# Fitting a nanobody to a Fido domain protein

How does a small binder grip a surface where greasy and aromatic side chains lie beside charged ones? It must cover the former without stranding the latter away from water. That was the problem posed by this site, a patch of helix and loop on a Fido domain-containing protein from Alphaproteobacteria. Every structure and binding change here was computed, and none was observed experimentally.

The target: MKPPVWVPLAAVFVIHDRQIARHGGGAGLRDRALLESGCSRPLNLWAYGSPSLEELSAAYAFGIVKAHAFIDGNKRTAFVTAITFLRLNDLVFRPDPVGGVQMMEGLAAGTVSEADFATWLQEGTTPLAS

The starting nanobody: QVQLQESGGGLVQAGGSLRLSCAASGNDLHLNPMGWYRQAPGKEREFVAAINYAGNSKYADSVKGRFTISRDNAKNTVYLQMNSLKPEDTAVYYCASLLYGYWGQGTQVTVSS

The two are predicted to dock like this:
């Protein structure tokens, strides 16, 4: 089993900066420890078992959005981080901006479970052509 | 910023043992998963072992039963106990902070047949 390629925390900050620059909102980080905890969720799931790449991607999205560590852009950062994780692992998620907003809102509110989010990712993901 | 420094590598005969250490400085890493990777000449870097804060560990199949990863959170240090070493374990061993994406400089392990 090939180990996942992880998204380093520095890349999450770059993603967040880009989301604020592109879409607006207040820049800044409220709580670094909460962000670190959220970004550790996929690493911990991997250590406990054999999750799929989509389950690990969903763990990134869930961990970051629930940490709510940024002033603004938490949902957008969470989603783009999850999609970036898939791409680093040779999986491509279909463009789905409306669905992405709805699923991230549900994940943040608790009306979409992490498991449901992983299933949604799996339905929209294809291997990167070699 | 976090700095990782490996030590404990060296030359050992097949069947022998080594214990690698990875000392972390800078940010507190005891809450973060840590890993060991290795790279033999002409090969891609490969996963060896990982440990989370709670002490749960994961191993590559090639080292299960022979290697043990552990951590001392008070010292911000992670260890790799390597037993029953084989020539194919010869590599540069790297410590990594998986959350931050930081890597140590590497320590050479050479196992003679």
């Amino acid at each position: 089993m090939k180990p996942p390629v992880w998204v380093p925390l520095a890349a999450v900050f770059v993603i967040h900066d880009r989301q604020i620059a592109r879409h607006g909102g207040g820049a800044g980080l409220r709580d670094r420890a909460l962000l670190e905890s959220g970004c550790s969720r996929p690493l911990n799931l991997w250590a406990y078992g054999s999750p799929s790449l989509e389950e690990l991607s969903a763990a990134y999205a869930f961990g970051i959005v629930k940490a709510h560590a940024f002033i603004d852009g938490n949902k957008r950062t969470a989603f783009v981080t999850a999609i970036t994780f898939l791409r680093l692992n040779d999986l491509v998620f279909r463009p789905d901006p409306v669905g992405g907003v709805q699923m991230m809102e549900g994940l943040a509110a608790g009306t979409v479970s992490e498991a449901d989010f992983a299933t949604w990712l799996q339905e929209g993901t294809t291997p990167l052509a070699s | 910023q976090v700095q990782l420094q490996e030590s404990g590598g060296g030359l050992v005969q097949a069947g022998g043992s080594l214990r690698l250490s990875c000392a972390a400085s800078g940010n507190d890493l005891h809450l973060n998963p840590m890993g060991w990777y290795r790279q033999a000449p002409g090969k891609e870097r490969e996963f060896v072992a990982a440990i989370n804060y709670a002490g749960n560990s994961k191993y590559a199949d090639s080292v299960k039963g022979r290697f043990t990863i552990s951590r001392d959170n008070a010292k911000n240090t992670v260890y790799l106990q390597m037993n029953s070493l084989k020539p194919e374990d010869t590599a540069v061993y790297y410590c990594a902070s998986l959350l931050y994406g930081y890597w140590g400089q590497g320590t050479q392990v050479t196992v003679s047949s």

Numbering ran sequentially along each chain, without an antibody scheme. All mutations were in the nanobody, and each variant was built on the incumbent, the best design so far.

## 1. Positions 52 and 98

Here was the call for N to G at position 52 with L to K at position 98: predicted binding was sharply down. Binder N52 had rested on target A47, and L98 on target W6 and L43. No reliable pose emerged; lost packing and a charge among greasy neighbours were both plausible causes.

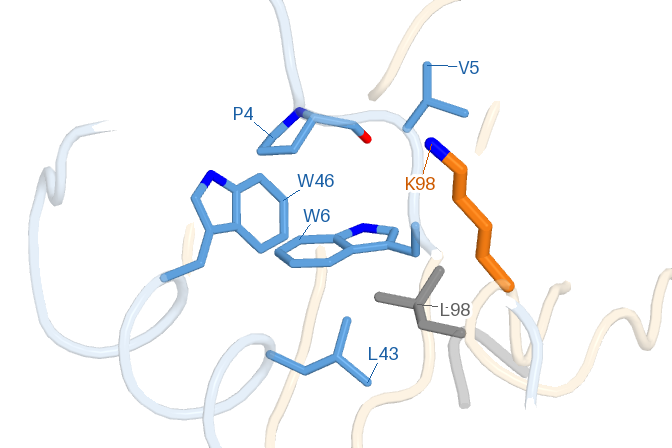
L to K at position 98, overlaid on the earlier pose, with the old side chain gray, the new orange, and target residues including W6 and L43 blue. Here and below, any dashes link polar atoms that lie close in one sampled model; a bond that most other predictions lack is treated as absent in the text.

## 2. Positions 100 and 101

The mutant with Y to K at position 100 and G to N at position 101 was expected to bind far less avidly than the incumbent. Binder Y100 had covered target L9 and E36 and hydrogen-bonded to E36, while G101 grazed target P8. Lysine might have paired with E36, but the docking was uncertain.

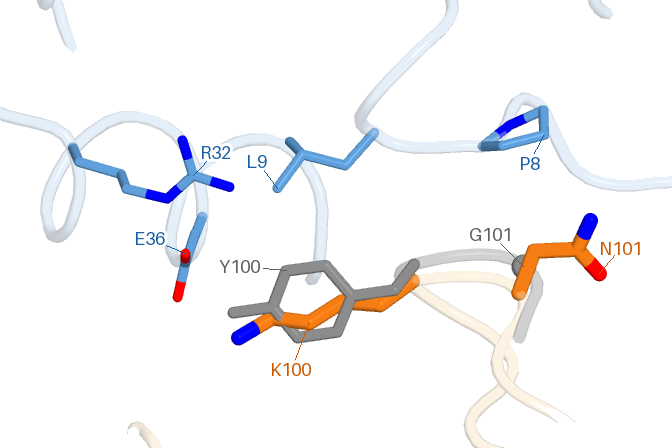
Y to K at position 100 and G to N at position 101, near target P8, L9 and E36.

## 3. Positions 98 and 100

Upon L to P at position 98 and Y to R at position 100, the modelled complex formed much less readily. No trustworthy pose remained. Both mutations replaced CDR3 side chains that had covered hydrophobic target surface, and proline may also have distorted the loop.

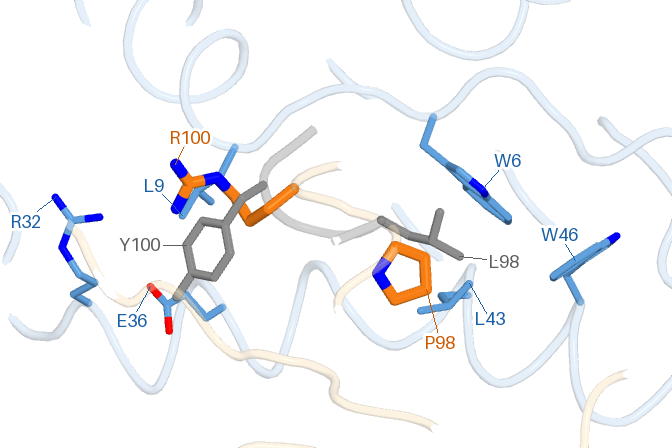
L to P at position 98 and Y to R at position 100, near target W6, L9, E36 and L43.

## 4. Positions 58 and 101

For K to R at position 58 with G to R at position 101, the prediction was a steep drop in binding. Binder K58 had lain against target W46 and hydrogen-bonded to the backbone of target W46 and G49. Arginine kept the charge but changed the geometry; without a dependable pose, neither mutation could be singled out.

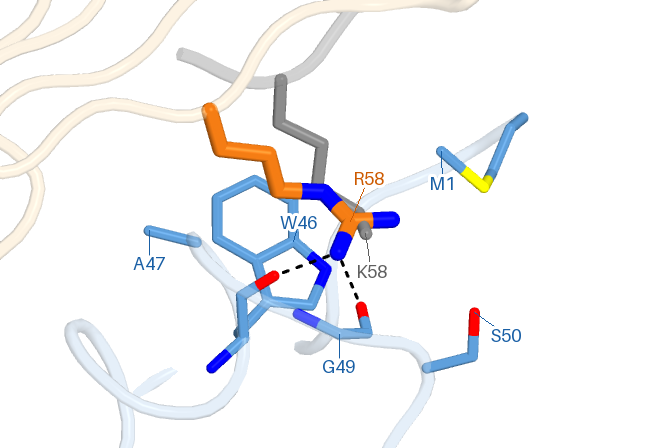
K to R at position 58, near target W46 and G49.

## 5. Positions 56 and 101

The mutant carrying N to Q at position 56 and G to R at position 101 was predicted to hold the target far more weakly. Binder N56 had touched and hydrogen-bonded to target Y48. The new arrangement was unresolved, but arginine at 101 recurred, suggesting a shared liability.

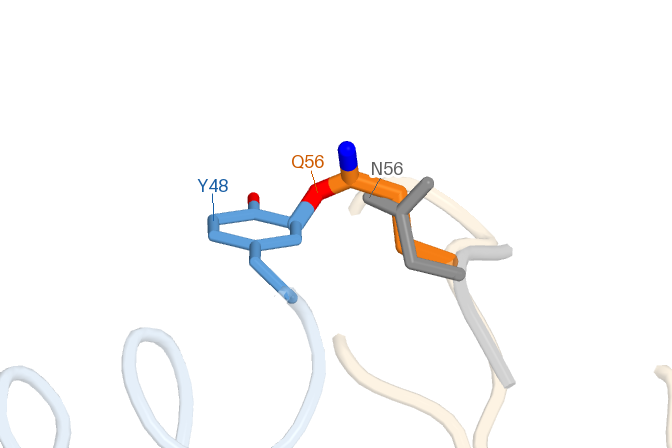
N to Q at position 56, beside target Y48.

## 6. Positions 99 and 100

With L to F at position 99 and Y to N at position 100, the computed complex formed far less readily. Binder L99 had nestled against target E36 and C39, its backbone hydrogen-bonded to that of target L9. Enlarging it while shrinking its neighbour may have spoiled the fit, though no convincing pose showed how.

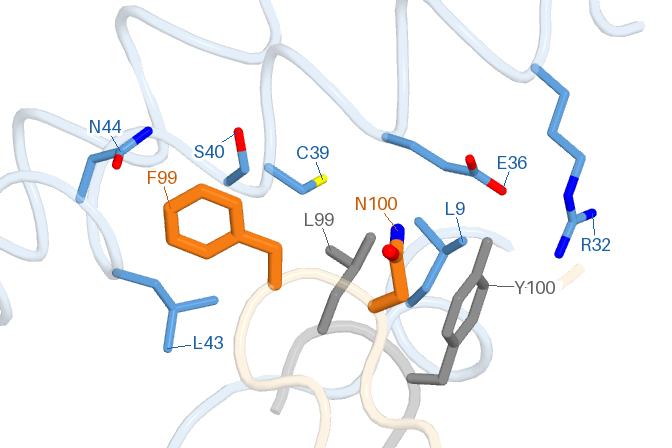
L to F at position 99 and Y to N at position 100, near target L9, E36 and C39.

## 7. Positions 52 and 99

The call for N to F at position 52 with L to R at position 99 was much weaker predicted binding. The nanobody could not be placed reliably. Both replacements were larger, and may have crowded target A47 and C39, respectively.

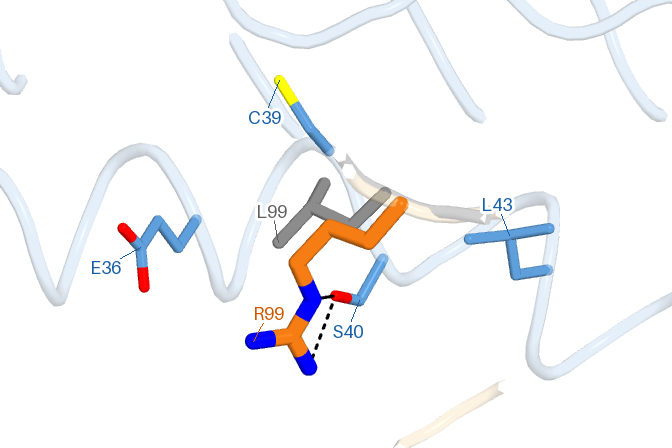
L to R at position 99, near target E36 and C39.

## 8. Positions 27 and 100

The mutant with N to G at position 27 and Y to E at position 100 was expected to bind less avidly. Position 27 made no lasting contact either way. Binder E100 formed a salt bridge with target R32, and L99 reached target L43, but tyrosine's packing was gone and E100 sat near target E36, probably repelling it.

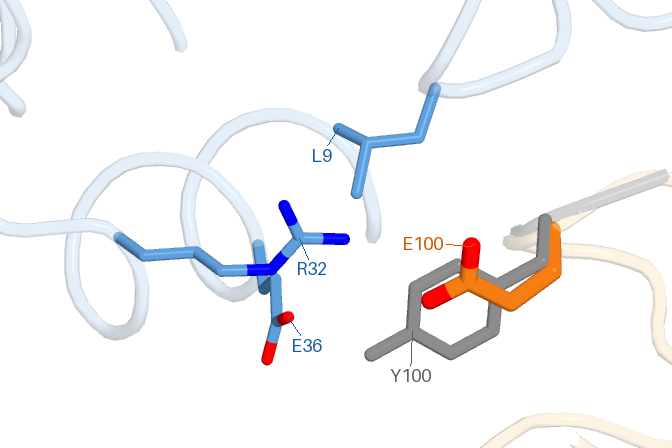
Y to E at position 100, near target L9, R32 and E36.

## 9. Positions 56 and 99

Upon N to Y at position 56 and L to Y at position 99, the predicted complex formed much less readily. Its geometry stayed doubtful. Rings may have been too bulky where asparagine had met target Y48 and leucine had met target E36 and C39.

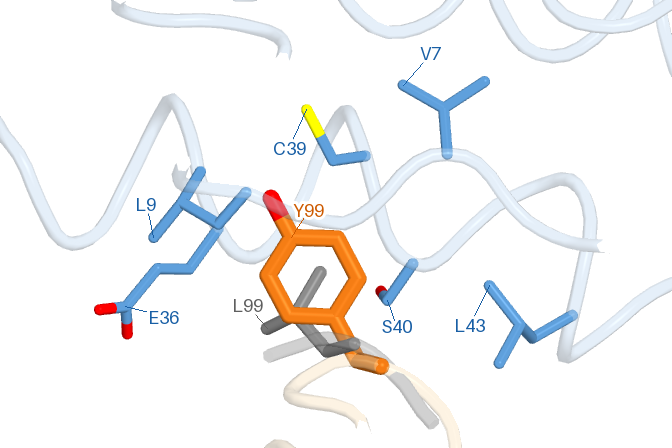
L to Y at position 99, near target L9, E36 and C39.

## 10. Positions 52 and 57

For N to R at position 52 with S to P at position 57, computed binding fell heavily. Both original residues had met target A47, serine only faintly. No credible pose survived; arginine's bulk or proline's constraint on CDR2 could have been responsible.

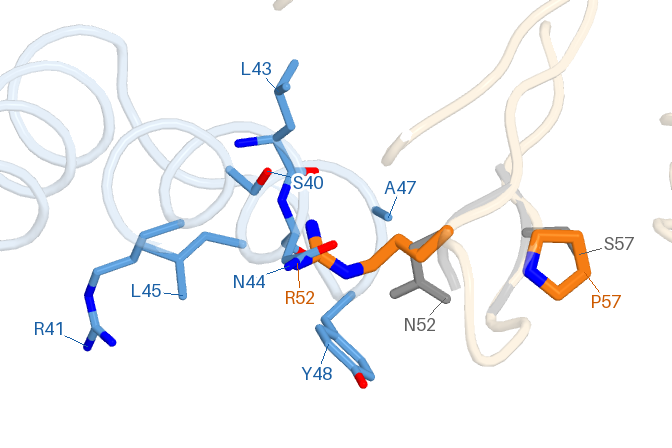
N to R at position 52 and S to P at position 57, overlaid on the earlier pose near target N44, A47 and Y48.

## 11. Positions 27 and 57

The mutant with N to Y at position 27 and S to I at position 57 was predicted to bind less tightly. Its placement was uncertain, and since neither original residue had done much at the interface, contacts did not explain the loss.

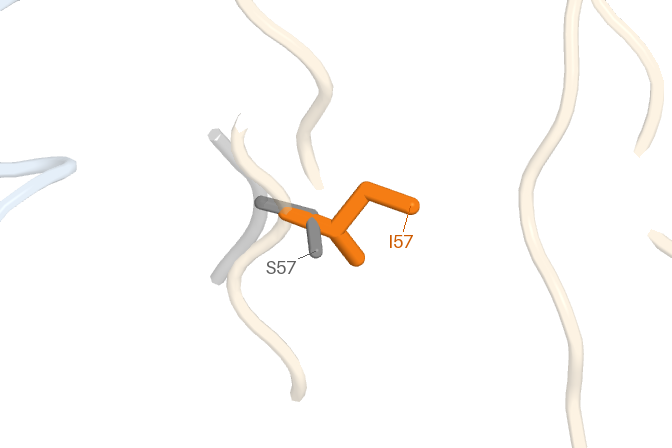
S to I at position 57, with no target residue close enough to draw.

## 12. Positions 57 and 58

With S to V at position 57 and K to V at position 58, the modelled complex formed far less readily. There was no firm pose, but valine's side chain could not have reproduced lysine's hydrogen bonds to the target backbone.

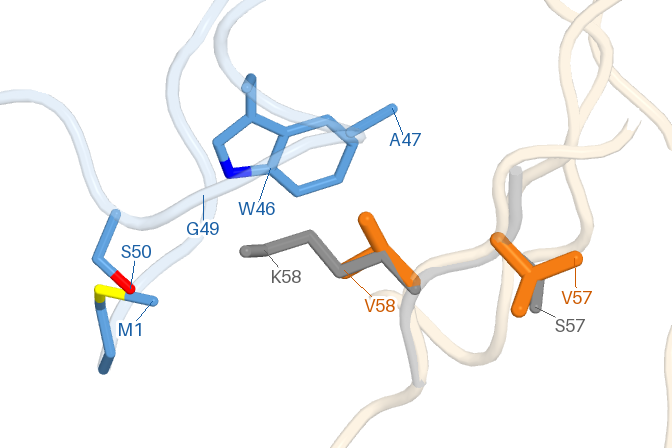
S to V at position 57 and K to V at position 58, overlaid on the earlier pose near target W46, A47 and G49.

## 13. Positions 56 and 98

Here was the call for N to G at position 56 with L to E at position 98: predicted binding was down. Glycine lost hold of target Y48. Glutamate still lay against target W6 and L43, but probably paid for bringing charge there.

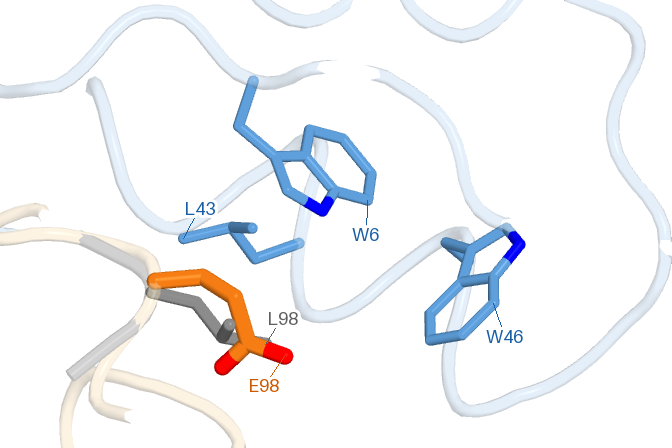
L to E at position 98, near target W6 and L43.

## 14. Positions 56 and 58

The mutant with N to W at position 56 and K to V at position 58 was expected to bind far less avidly. It found no secure placement. Both CDR2 side chains that had hydrogen-bonded to the target were replaced, a likely cause.

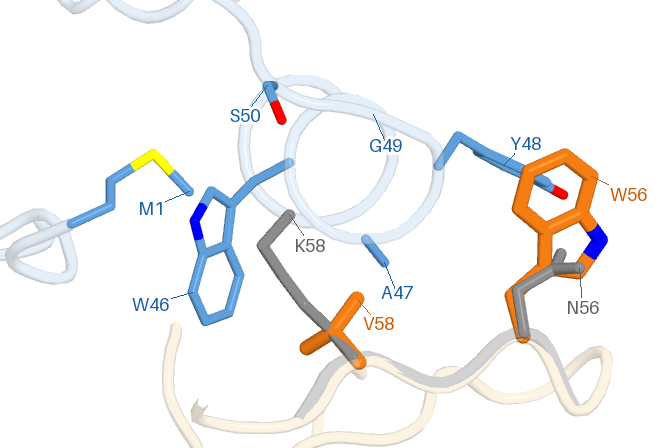
N to W at position 56 and K to V at position 58, overlaid on the earlier pose near target W46, Y48 and G49.

## 15. Positions 57 and 100

Upon S to A at position 57 and Y to T at position 100, the computed complex formed less readily. Alanine, like serine, brushed target A47. Threonine only skimmed target P8 and L9 and lost the bond to E36, a deficit that binder L99's added contact with target L43 apparently could not offset.

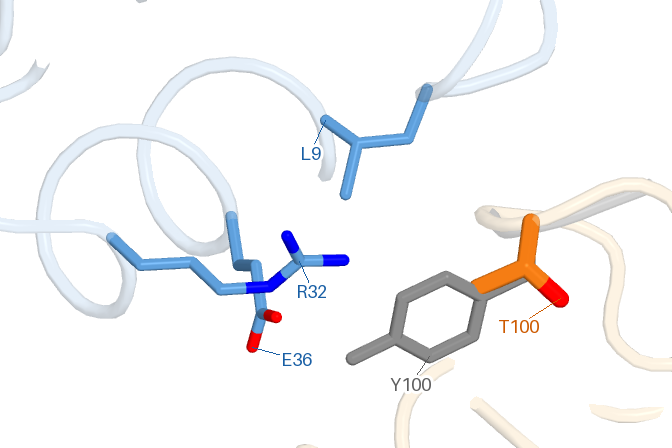
Y to T at position 100, near target L9 and E36.

## 16. Positions 52 and 54

For N to T at position 52 with A to D at position 54, predicted binding was up. Packing at 52 shifted from target A47 to Y48. Aspartate hydrogen-bonded to Y48, which alanine had merely grazed, while binder N56 lost its own bond there and L99 reached target L43. Better engagement of Y48 plausibly helped, and both mutations entered the incumbent.

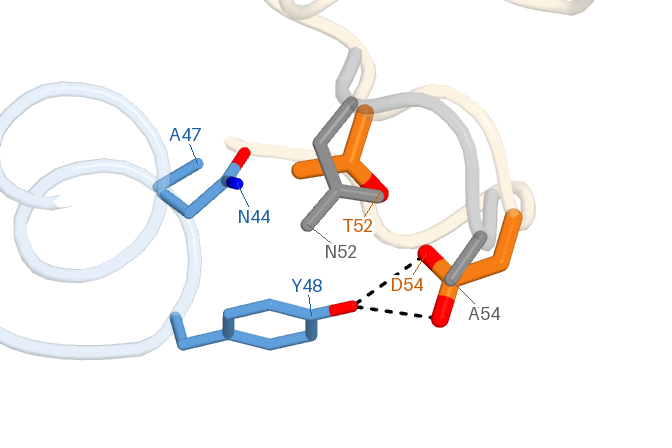
N to T at position 52 and A to D at position 54, near target A47 and Y48.

## 17. Positions 30 and 33

The mutant with H to L at position 30 and P to V at position 33 was expected to bind more avidly than the new incumbent. Position 30 had no persistent contact before or after. Valine kept proline's contact with target L43 and added N44, perhaps filling the space better. Both mutations were carried forward.

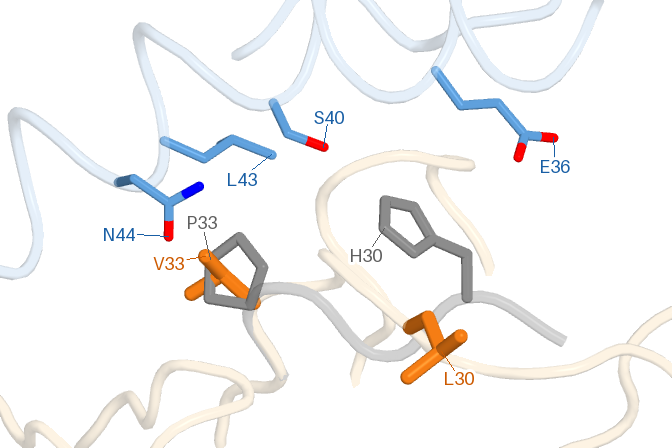
H to L at position 30 and P to V at position 33, near target L43 and N44.

## 18. Positions 31 and 54

Upon L to R at position 31 and D to E at position 54, the modelled complex formed more readily. Arginine gave up leucine's faint touch on target S40, and glutamate preserved the hydrogen bond to target Y48. The contacts left the gain unexplained, but both mutations were kept.

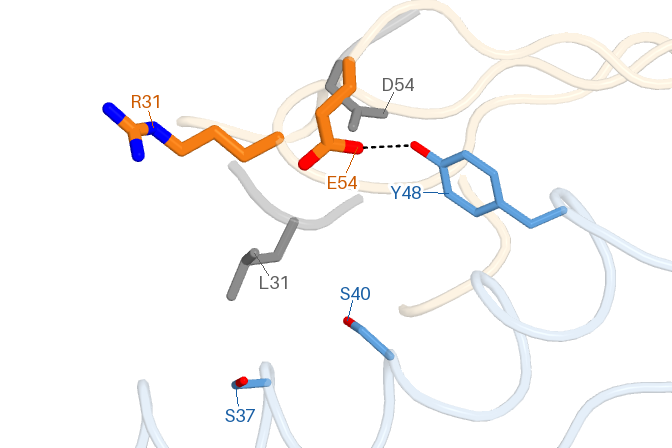
L to R at position 31 and D to E at position 54, near target S40 and Y48.

## What this target wanted

That last variant was the best overall, with a confidently modelled interface and far stronger predicted binding than the start. It carried L30, R31, V33, T52 and E54.

The final nanobody: QVQLQESGGGLVQAGGSLRLSCAASGNDLLRNVMGWYRQAPGKEREFVAAITYEGNSKYADSVKGRFTISRDNAKNTVYLQMNSLKPEDTAVYYCASLLYGYWGQGTQVTVSS

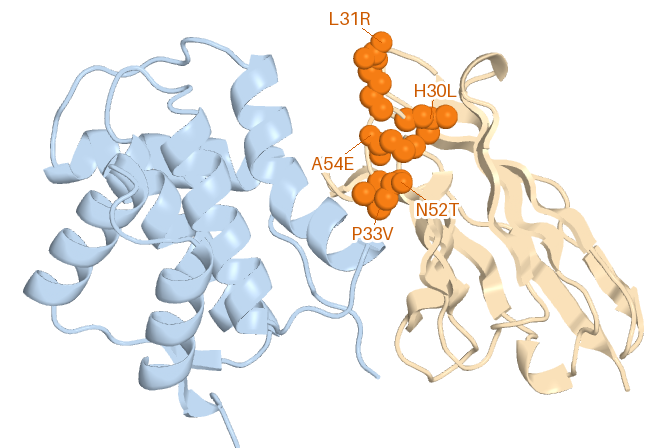
The final complex, target pale blue and binder pale orange, with side chains differing from the start as orange spheres.

Because mutations came in pairs, individual preferences remained inferences. In CDR3, the predictions favored leucine at 98 against target W6 and L43, leucine at 99 against target E36 and C39, and tyrosine at 100, combining a ring for target L9 with a hydrogen bond to E36.

Around target Y48, they favored polar partners: compact T52 and acidic E54 hydrogen-bonded to it, while N56 packed against it and bonded to target A47's backbone. Binder K58 supplied a long hydrogen-bond donor for the backbone of target W46 and G49. Nonpolar surfaces completed the grip, with binder V33 on target L43 and N44, F47 and A50 on target W46, and Y37 and F47 on target P3.

The predictions argued against charge at 98 through 100, rings at 99, glycine or bulk at 52, and replacing binder N56, K58 or G101.